Gripping a protein where a helix runs out into a loop is an awkward chemical problem: much of the surface is polar side chains and exposed backbone, and a binder has to make up for the water it displaces. The site here, on bacterial nicotinamide-nucleotide amidohydrolase PncC, was of that kind, and the binder was a nanobody. Nothing was measured in the lab, so all structures and binding effects are computational predictions.

Target sequence: MNENSTQIIARLAALACEKQLKICTAESCTGGLIAKSFTELAGSSDWFECGFVTYSNQSKTEMIGVPESVIAEYGAVSEAVVNAMASGALRNSAADVAIAVTGVAGPAGGSDEKPVGTVWIGVASSHQQKASKYHFDGNREAIREAAMRRAIEDALVIIET

Starting nanobody: EVQLLESGGGLVQPGGSLRLSCAASGFSIVWKDMSWVRQAPGKGPEWVSGINYDGSYIYYADSVQGRFTISRDNSKNTLYLQMNSLRAEDTAVYYCARVFVRGGVFTPENLTIASRGQGTLVTVSS

The two are predicted to dock like this:
């Protein structure tokens, strides 16, 4: 984990502890990278509750209750699905804030409407929920790392507001 | 520390009423699905009622339908159970529970207890 990622995670940890919030993750395309990166910090159990790695569509439904109909209608890489992933993670944990990520990390799996690098990031708290669509350049590793960094930044904004 | 604390139990005559409260601390019940579970002396646990995170889905056991009302007040971080027309068979320890939903449908067969309180005793006796 590089110095910039360590610093932004440390910022999130400090803010979560200050506000007495527990954070969970719901990861698809990042494969558990966000949860792994959170747990690399000492004391992460003070603010990190749990992570769901819902890589398959079926696991999104079975683990965190994303409706099958929503996945069928909008696809896994969509505003509707990432919002359902965030709220589902909150419903299935004791966390106060959920960070959800779904996208196309490549090298295959892209389409004209959802090219490789397309990532939806959703953050939900007790008072608000927001999803944003991003496009990240680079290979699979670069896309996954950029998605993690952006997801943490989006979480910081929601928690600070 | 994450806690659910039930209160409002007691001794009541048949036909009477009680209102149970469950105060959550250490977490927000916003986005959480909640249920009441009871256990009568010598019996296994029984799902009584549940309410999903936004209140759009509510279930009641057949044995309490029409007599009990579940509600939630997210601003007070509290779950309630209004129990009317109480009967001797309603005698039990009542537990507040946070639940997980499997398969998407909010019904007892799809629920797993994530956590519960220590319970509050309701005794219905003349």
């Amino acid at each position: 984990m590089n110095e910039n990622s360590t610093q932004i995670i440390a910022r999130l940890a400090a803010l979560a502890c200050e506000k007495q919030l527990k954070i969970c993750t719901a990861e698809s395309c990042t494969g558990g990278l966000i949860a792994k990166s959170f747990t690399e910090l000492a004391g992460s159990s003070d603010w990190f509750e749990c992570g769901f790695v819902t890589y398959s569509n079926q696991s999104k439904t079975e683990m965190i209750g994303v409706p099958e109909s929503v996945i069928a209608e909008y696809g896994a890489v969509s505003e509707a699905v990432v919002n359902a992933m965030a709220s589902g993670a909150l419903r299935n944990s004791a966390a106060d804030v959920a960070i959800a990520v779904t996208g196309v990390a490549g090298p295959a799996g892209g389409s004209d409407e959802k090219p490789v690098g397309t990532v939806w990031i959703g953050v939900a708290s007790s008072h608000q929920q927001k999803a944003s669509k991003y496009h990240f350049d680079g290979n699979r590793e670069a896309i996954r790392e950029a998605a993690m960094r952006r997801a943490i930044e989006d979480a910081l904004v929601i928690i600070e507001t | 520390e994450v806690q659910l604390l039930e209160s409002g139990g007691g001794l009541v005559q048949p036909g009477g009423s009680l209102r149970l409260s469950c105060a959550a601390s250490g977490f927000s019940i916003v986005w959480k699905d909640m249920s009441w579970v009871r256990q009568a002396p010598g019996k296994g646990p029984e799902w009584v009622s549940g309410i999903n995170y936004d209140g759009s889905y509510i279930y009641y056991a057949d044995s309490v339908q029409g007599r009990f009302t579940i509600s939630r007040d997210n601003s007070k971080n509290t779950l309630y159970l209004q129990m009317n027309s109480l009967r001797a068979e309603d005698t039990a320890v009542y537990y507040c529970a946070r639940v997980f939903v499997r398969g998407g449908v909010f019904t007892p067969e799809n629920l797993t207890i994530a956590s519960r309180g220590q319970g509050t005793l309701v005794t219905v006796s003349s």

Numbering runs sequentially along each chain and follows no antibody scheme. In the starting model, the nanobody's CDR1 lay against target S87, L90 and the loops around A94 and S126. CDR2 met target R91, while CDR3 reached target N92 to A94 and the backbone of M63.

W31H, in CDR1, made predicted binding much weaker than that of the starting design. The tryptophan had rested against target S87 and L90 and hydrogen-bonded to the S125 backbone, whereas the mutant could not be placed reliably. Histidine also has a ring NH, but probably lacked the reach and surface to do both jobs.

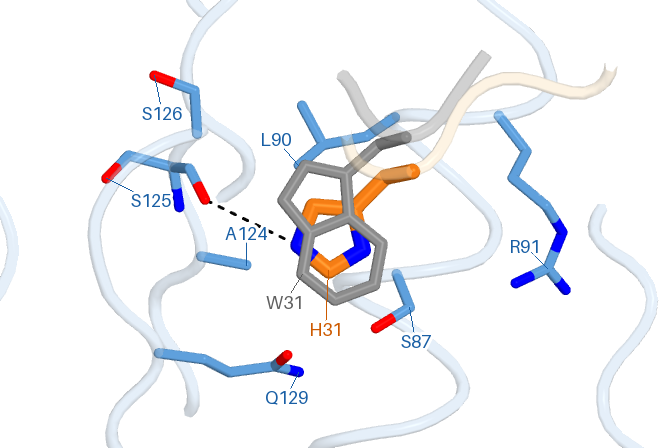
W31H near target S87, L90 and S125, with the old side chain in gray, the new one in orange and target residues in blue. The close-ups each come from a single predicted structure, whose polar contacts are dashed; some don't hold up in repeat predictions, and the text doesn't count them.

D33E had a negative predicted effect. This CDR1 aspartate had formed a salt bridge with target R91, and with glutamate the binding geometry became uncertain. Since the charge was unchanged, the extra methylene may have put the carboxylate out of position.

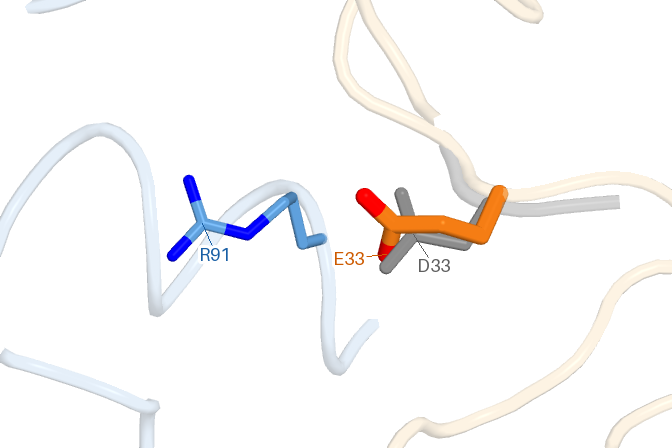
D33E beside target R91.

With Y53H in CDR2, computed binding stayed about the same, and the starting design remained the current lead. Both rings lay against target R91, suggesting that a smaller flat side chain could serve here.

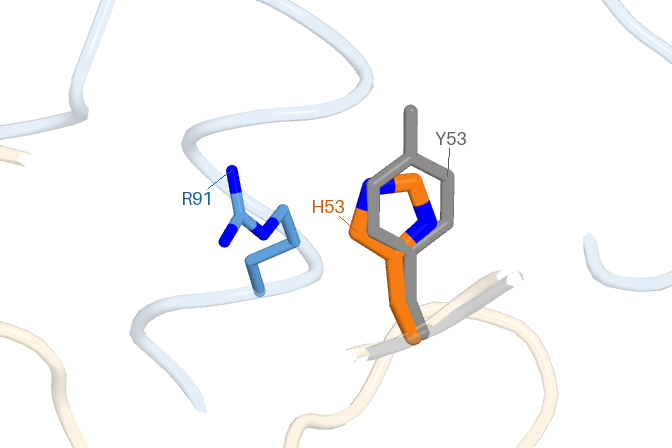
Y53H next to target R91.

F100N, in CDR3, improved the modelled interface and was carried forward. Asparagine sat against target N92 just as phenylalanine had, so the contacts alone did not explain the gain. A small amide may simply have suited this polar neighbour better.

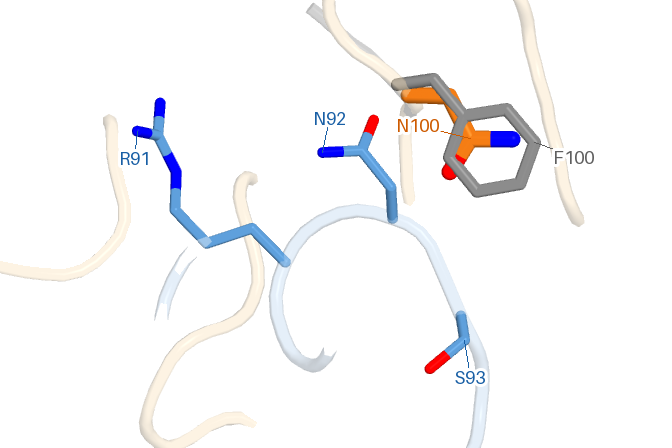
F100N with target R91, N92 and S93.

R98I was predicted to destabilize the complex severely relative to the new lead. This CDR3 arginine had hydrogen-bonded to the backbone of target S93 and pressed against S93 and A94. Isoleucine is shorter and has no side-chain donor, which may be why the mutant found no convincing placement.

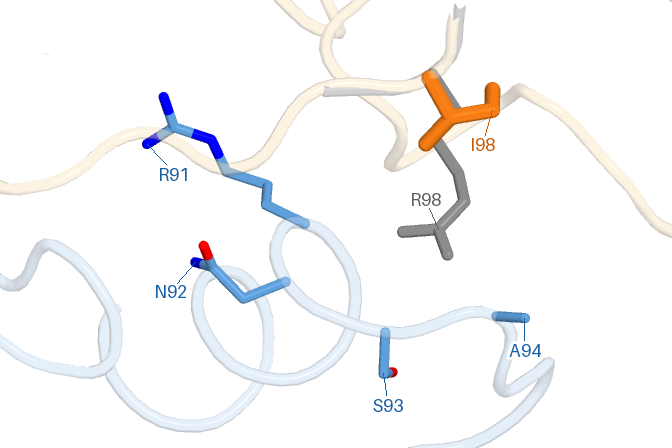
R98I laid onto the earlier design's pose, near target S93 and A94.

W31F sent computed binding sharply down. In the current lead, the indole touched target S87, L90 and Q129 and still bonded to the S125 backbone. The mutant gave no dependable model, and an aromatic ring without the indole's size and NH was apparently not enough.

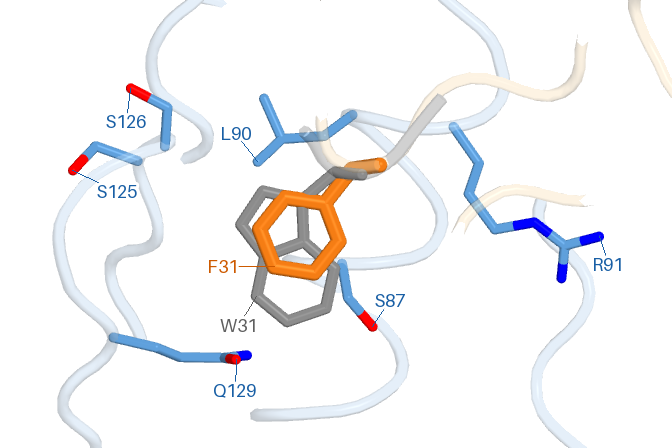
W31F among target S87, L90, S125 and Q129.

W31H, now on the F100N background, again made predicted binding much weaker. No trustworthy arrangement replaced the tryptophan's contacts with target S87, L90, Q129 and S125, so the CDR3 change did not seem to have eased the demands on CDR1.

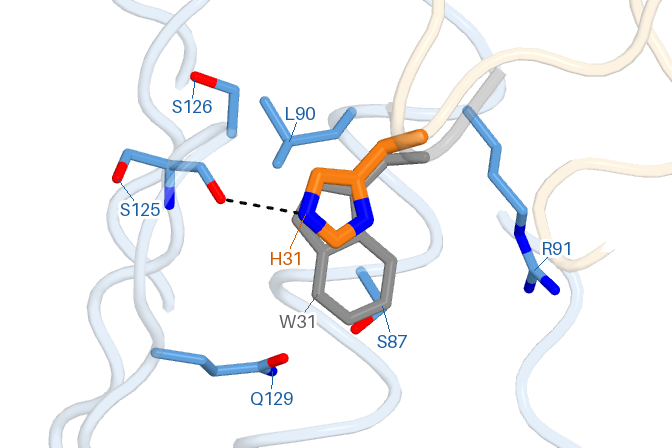
W31H with target S87, L90, S125 and Q129.

V101T gave stronger predicted binding and joined F100N in the current lead. Both residues hydrogen-bonded to target N92 through their own backbone, leaving the cause unclear. Threonine keeps valine's branched shape while trading a methyl for a hydroxyl, plausibly a better match for polar surroundings.

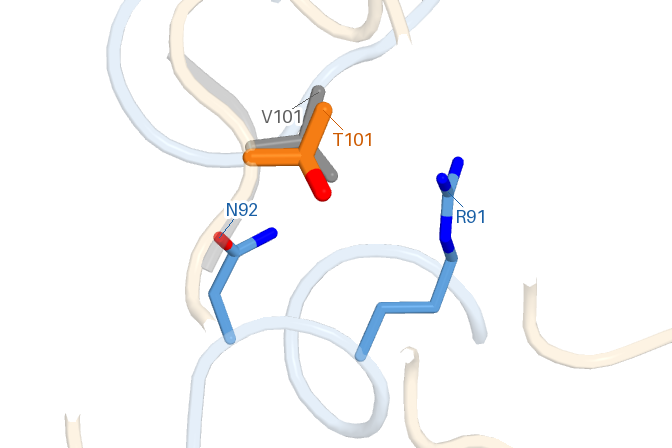
V101T beside target R91 and N92.

With Y53G, the modelled interface deteriorated badly. The ring that had leaned on target R91 was gone, and the mutant's position was uncertain. Given that histidine was tolerated, the likely problem was lost packing surface, perhaps compounded by glycine's flexibility.

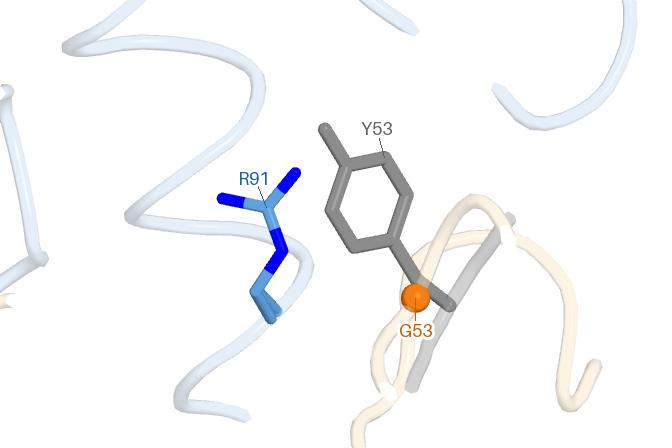
Y53G next to target R91.

G103N was predicted to stabilize the complex, and it was kept. This CDR3 glycine had only grazed target T61, E62 and G65. Asparagine settled against E62 and formed a backbone-to-backbone hydrogen bond with it, so having a side chain may have both added contact and steadied the loop.

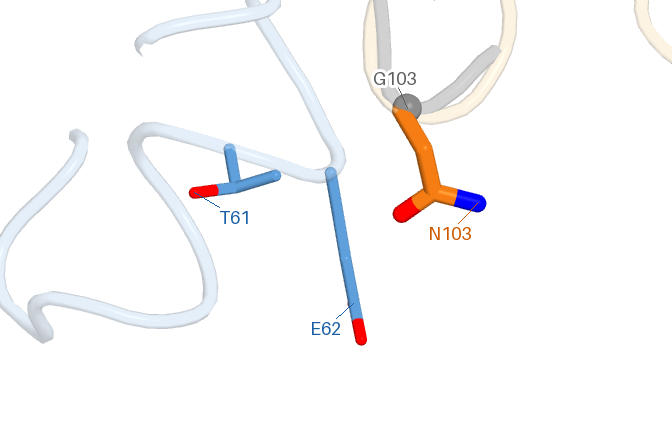
G103N near target T61 and E62.

Computed binding went up with L111S, which also entered the current lead. Neither residue at this CDR3 position made lasting contact with PncC. Elsewhere, however, binder D33 gained packing against target R91, and the backbone of binder G104 gained a hydrogen bond to the same arginine. The benefit was presumably indirect, through the way CDR3 arranged itself.

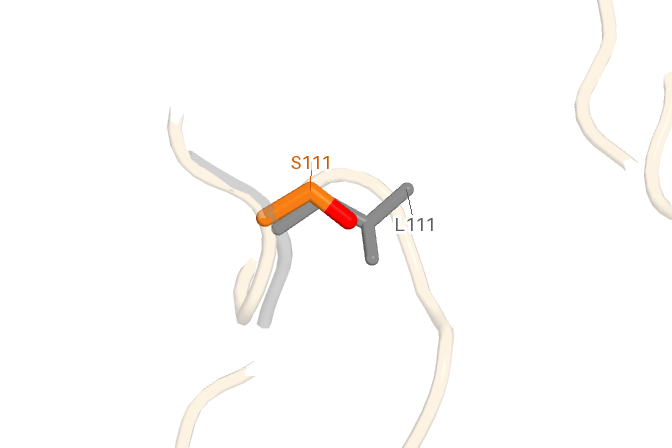
L111S, with no target residue close enough to be drawn.

The predicted effect of R98H was strongly negative. Histidine still touched target S93, but gave up the A94 contact and hydrogen-bonded to the backbone of R91 instead of S93. The newly gained contacts of binder D33 and G104 with R91 disappeared too, although binder W31 picked up target Q129. As with isoleucine, a shorter side chain seemed unable to stand in for arginine.

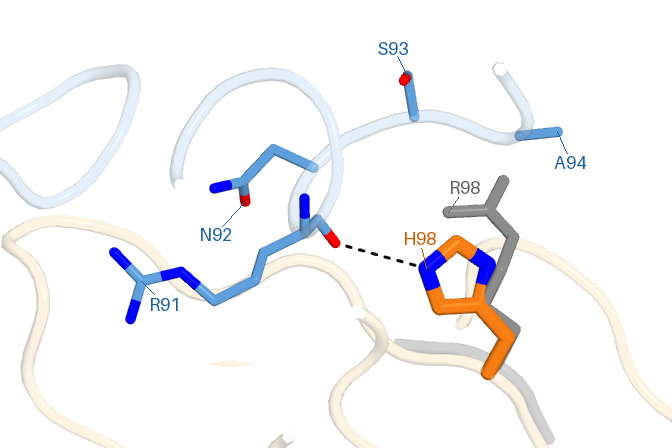
R98H with target R91, S93 and A94.

N103Y left predicted binding essentially unchanged and was not adopted. Tyrosine kept both the packing against target E62 and the main-chain hydrogen bond, with no evident benefit from its ring.

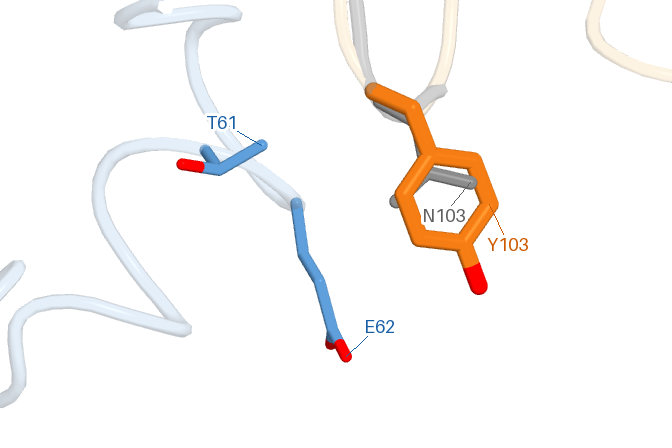
N103Y near target T61 and E62.

N103F was likewise neutral in the predictions, so asparagine stayed. The same contacts with target E62 persisted. That an amide, a phenol and a plain phenyl ring fared alike suggested that backbone geometry mattered more here than side-chain chemistry.

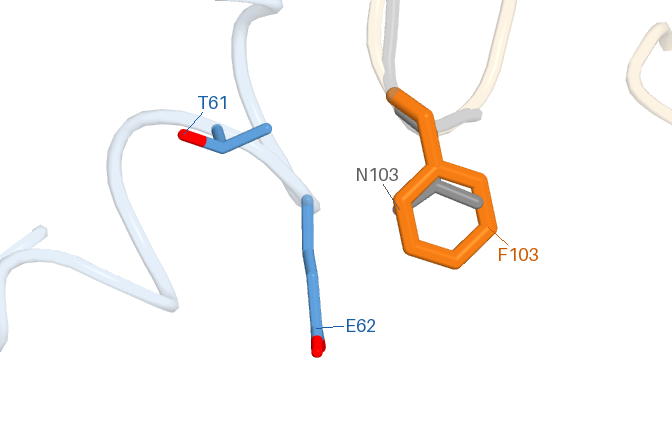
N103F beside target T61 and E62.

T101A brought computed binding down. In the current lead, threonine lay against target R91 and bonded through its backbone to N92, while alanine only brushed them. Binder N103 also lost its hydrogen bond with target E62, and R91 lost its packing with binder D33 and its bond to G104. A branched side chain at 101 may have braced the surrounding loop.

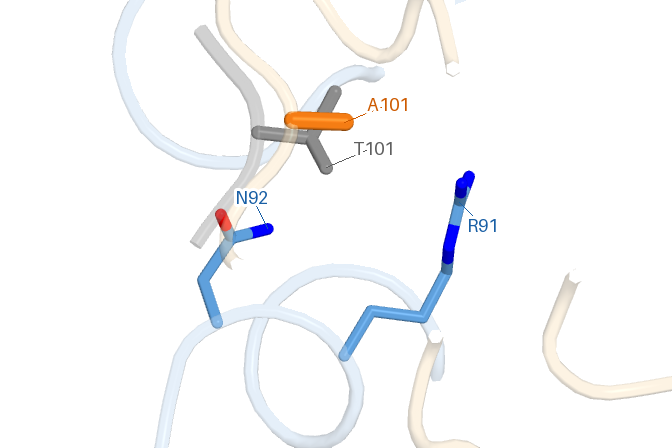
T101A with target R91 and N92.

W31K was predicted to destabilize the complex greatly. Lysine retained contact with target L90, but not with S87 or the S125 backbone. Binder K32 lost its hydrogen bond to target S93, as did G104 to R91, and new packing of binder F27 on target A94 and K32 on R91 did not compensate. A flexible, charged chain was apparently a poor substitute for the broad indole.

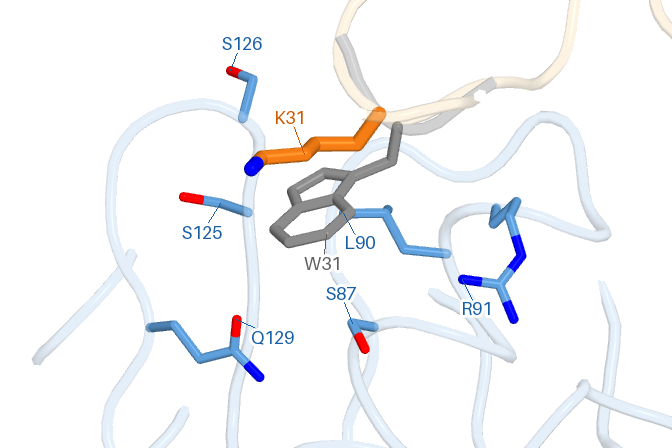
W31K among target S87, L90, R91 and S125.

K32S made the modelled interface deteriorate drastically. The lysine had hydrogen-bonded to the backbone of target L90, S93 and A95 while lying against A94, and the mutant had no reliable binding mode. Carbonyls exposed at the end of a helix are natural partners for an ammonium group, and serine probably lacked both the length and the charge to engage them.

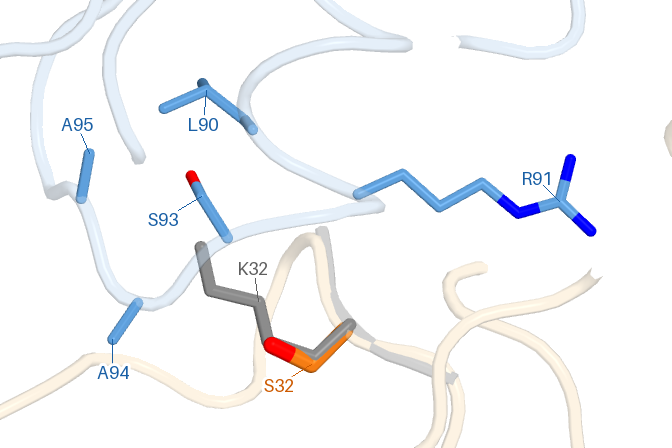
K32S laid onto the earlier design's pose, near target L90, S93, A94 and A95.

The best design overall carried F100N, V101T, G103N and L111S, all in CDR3. Its predicted binding was much stronger than that of the starting nanobody, and its interface was modelled with confidence.

Final nanobody: EVQLLESGGGLVQPGGSLRLSCAASGFSIVWKDMSWVRQAPGKGPEWVSGINYDGSYIYYADSVQGRFTISRDNSKNTLYLQMNSLRAEDTAVYYCARVNTRNGVFTPENSTIASRGQGTLVTVSS

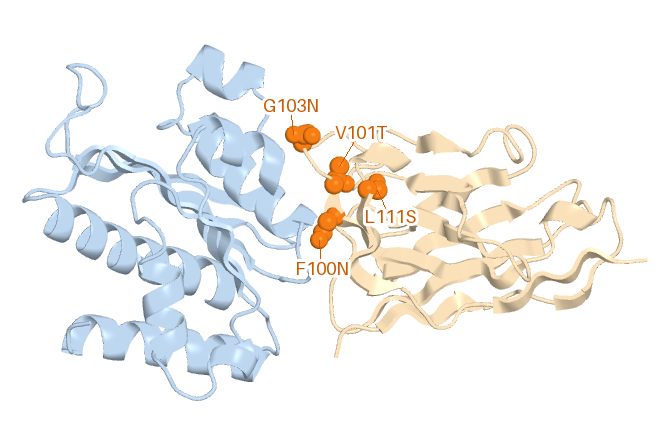
The whole final complex, with the target in pale blue, the binder in pale orange and the side chains that differ from the start as orange spheres.

For this site, the predictions favored a binder that reached the target's exposed backbone with large hydrogen-bond donors. Binder W31 covered target S87 and L90 while bonding to S125, K32 engaged the end of the helix, and R98 held S93. Every replacement tried at those positions was very costly. Around target R91, the models preferred aspartate to glutamate at binder position 33 and a ring, tyrosine or histidine, at 53.

In CDR3 they favored asparagine over phenylalanine at 100, threonine over valine or alanine at 101, a side chain of some kind at 103 (asparagine, tyrosine and phenylalanine fared alike), and serine over leucine at 111, away from direct contact. The changes to avoid, by these predictions, were shrinking the side chains at 31, 32 or 98, lengthening the acid at 33, and stripping away packing surface at 53 or 101.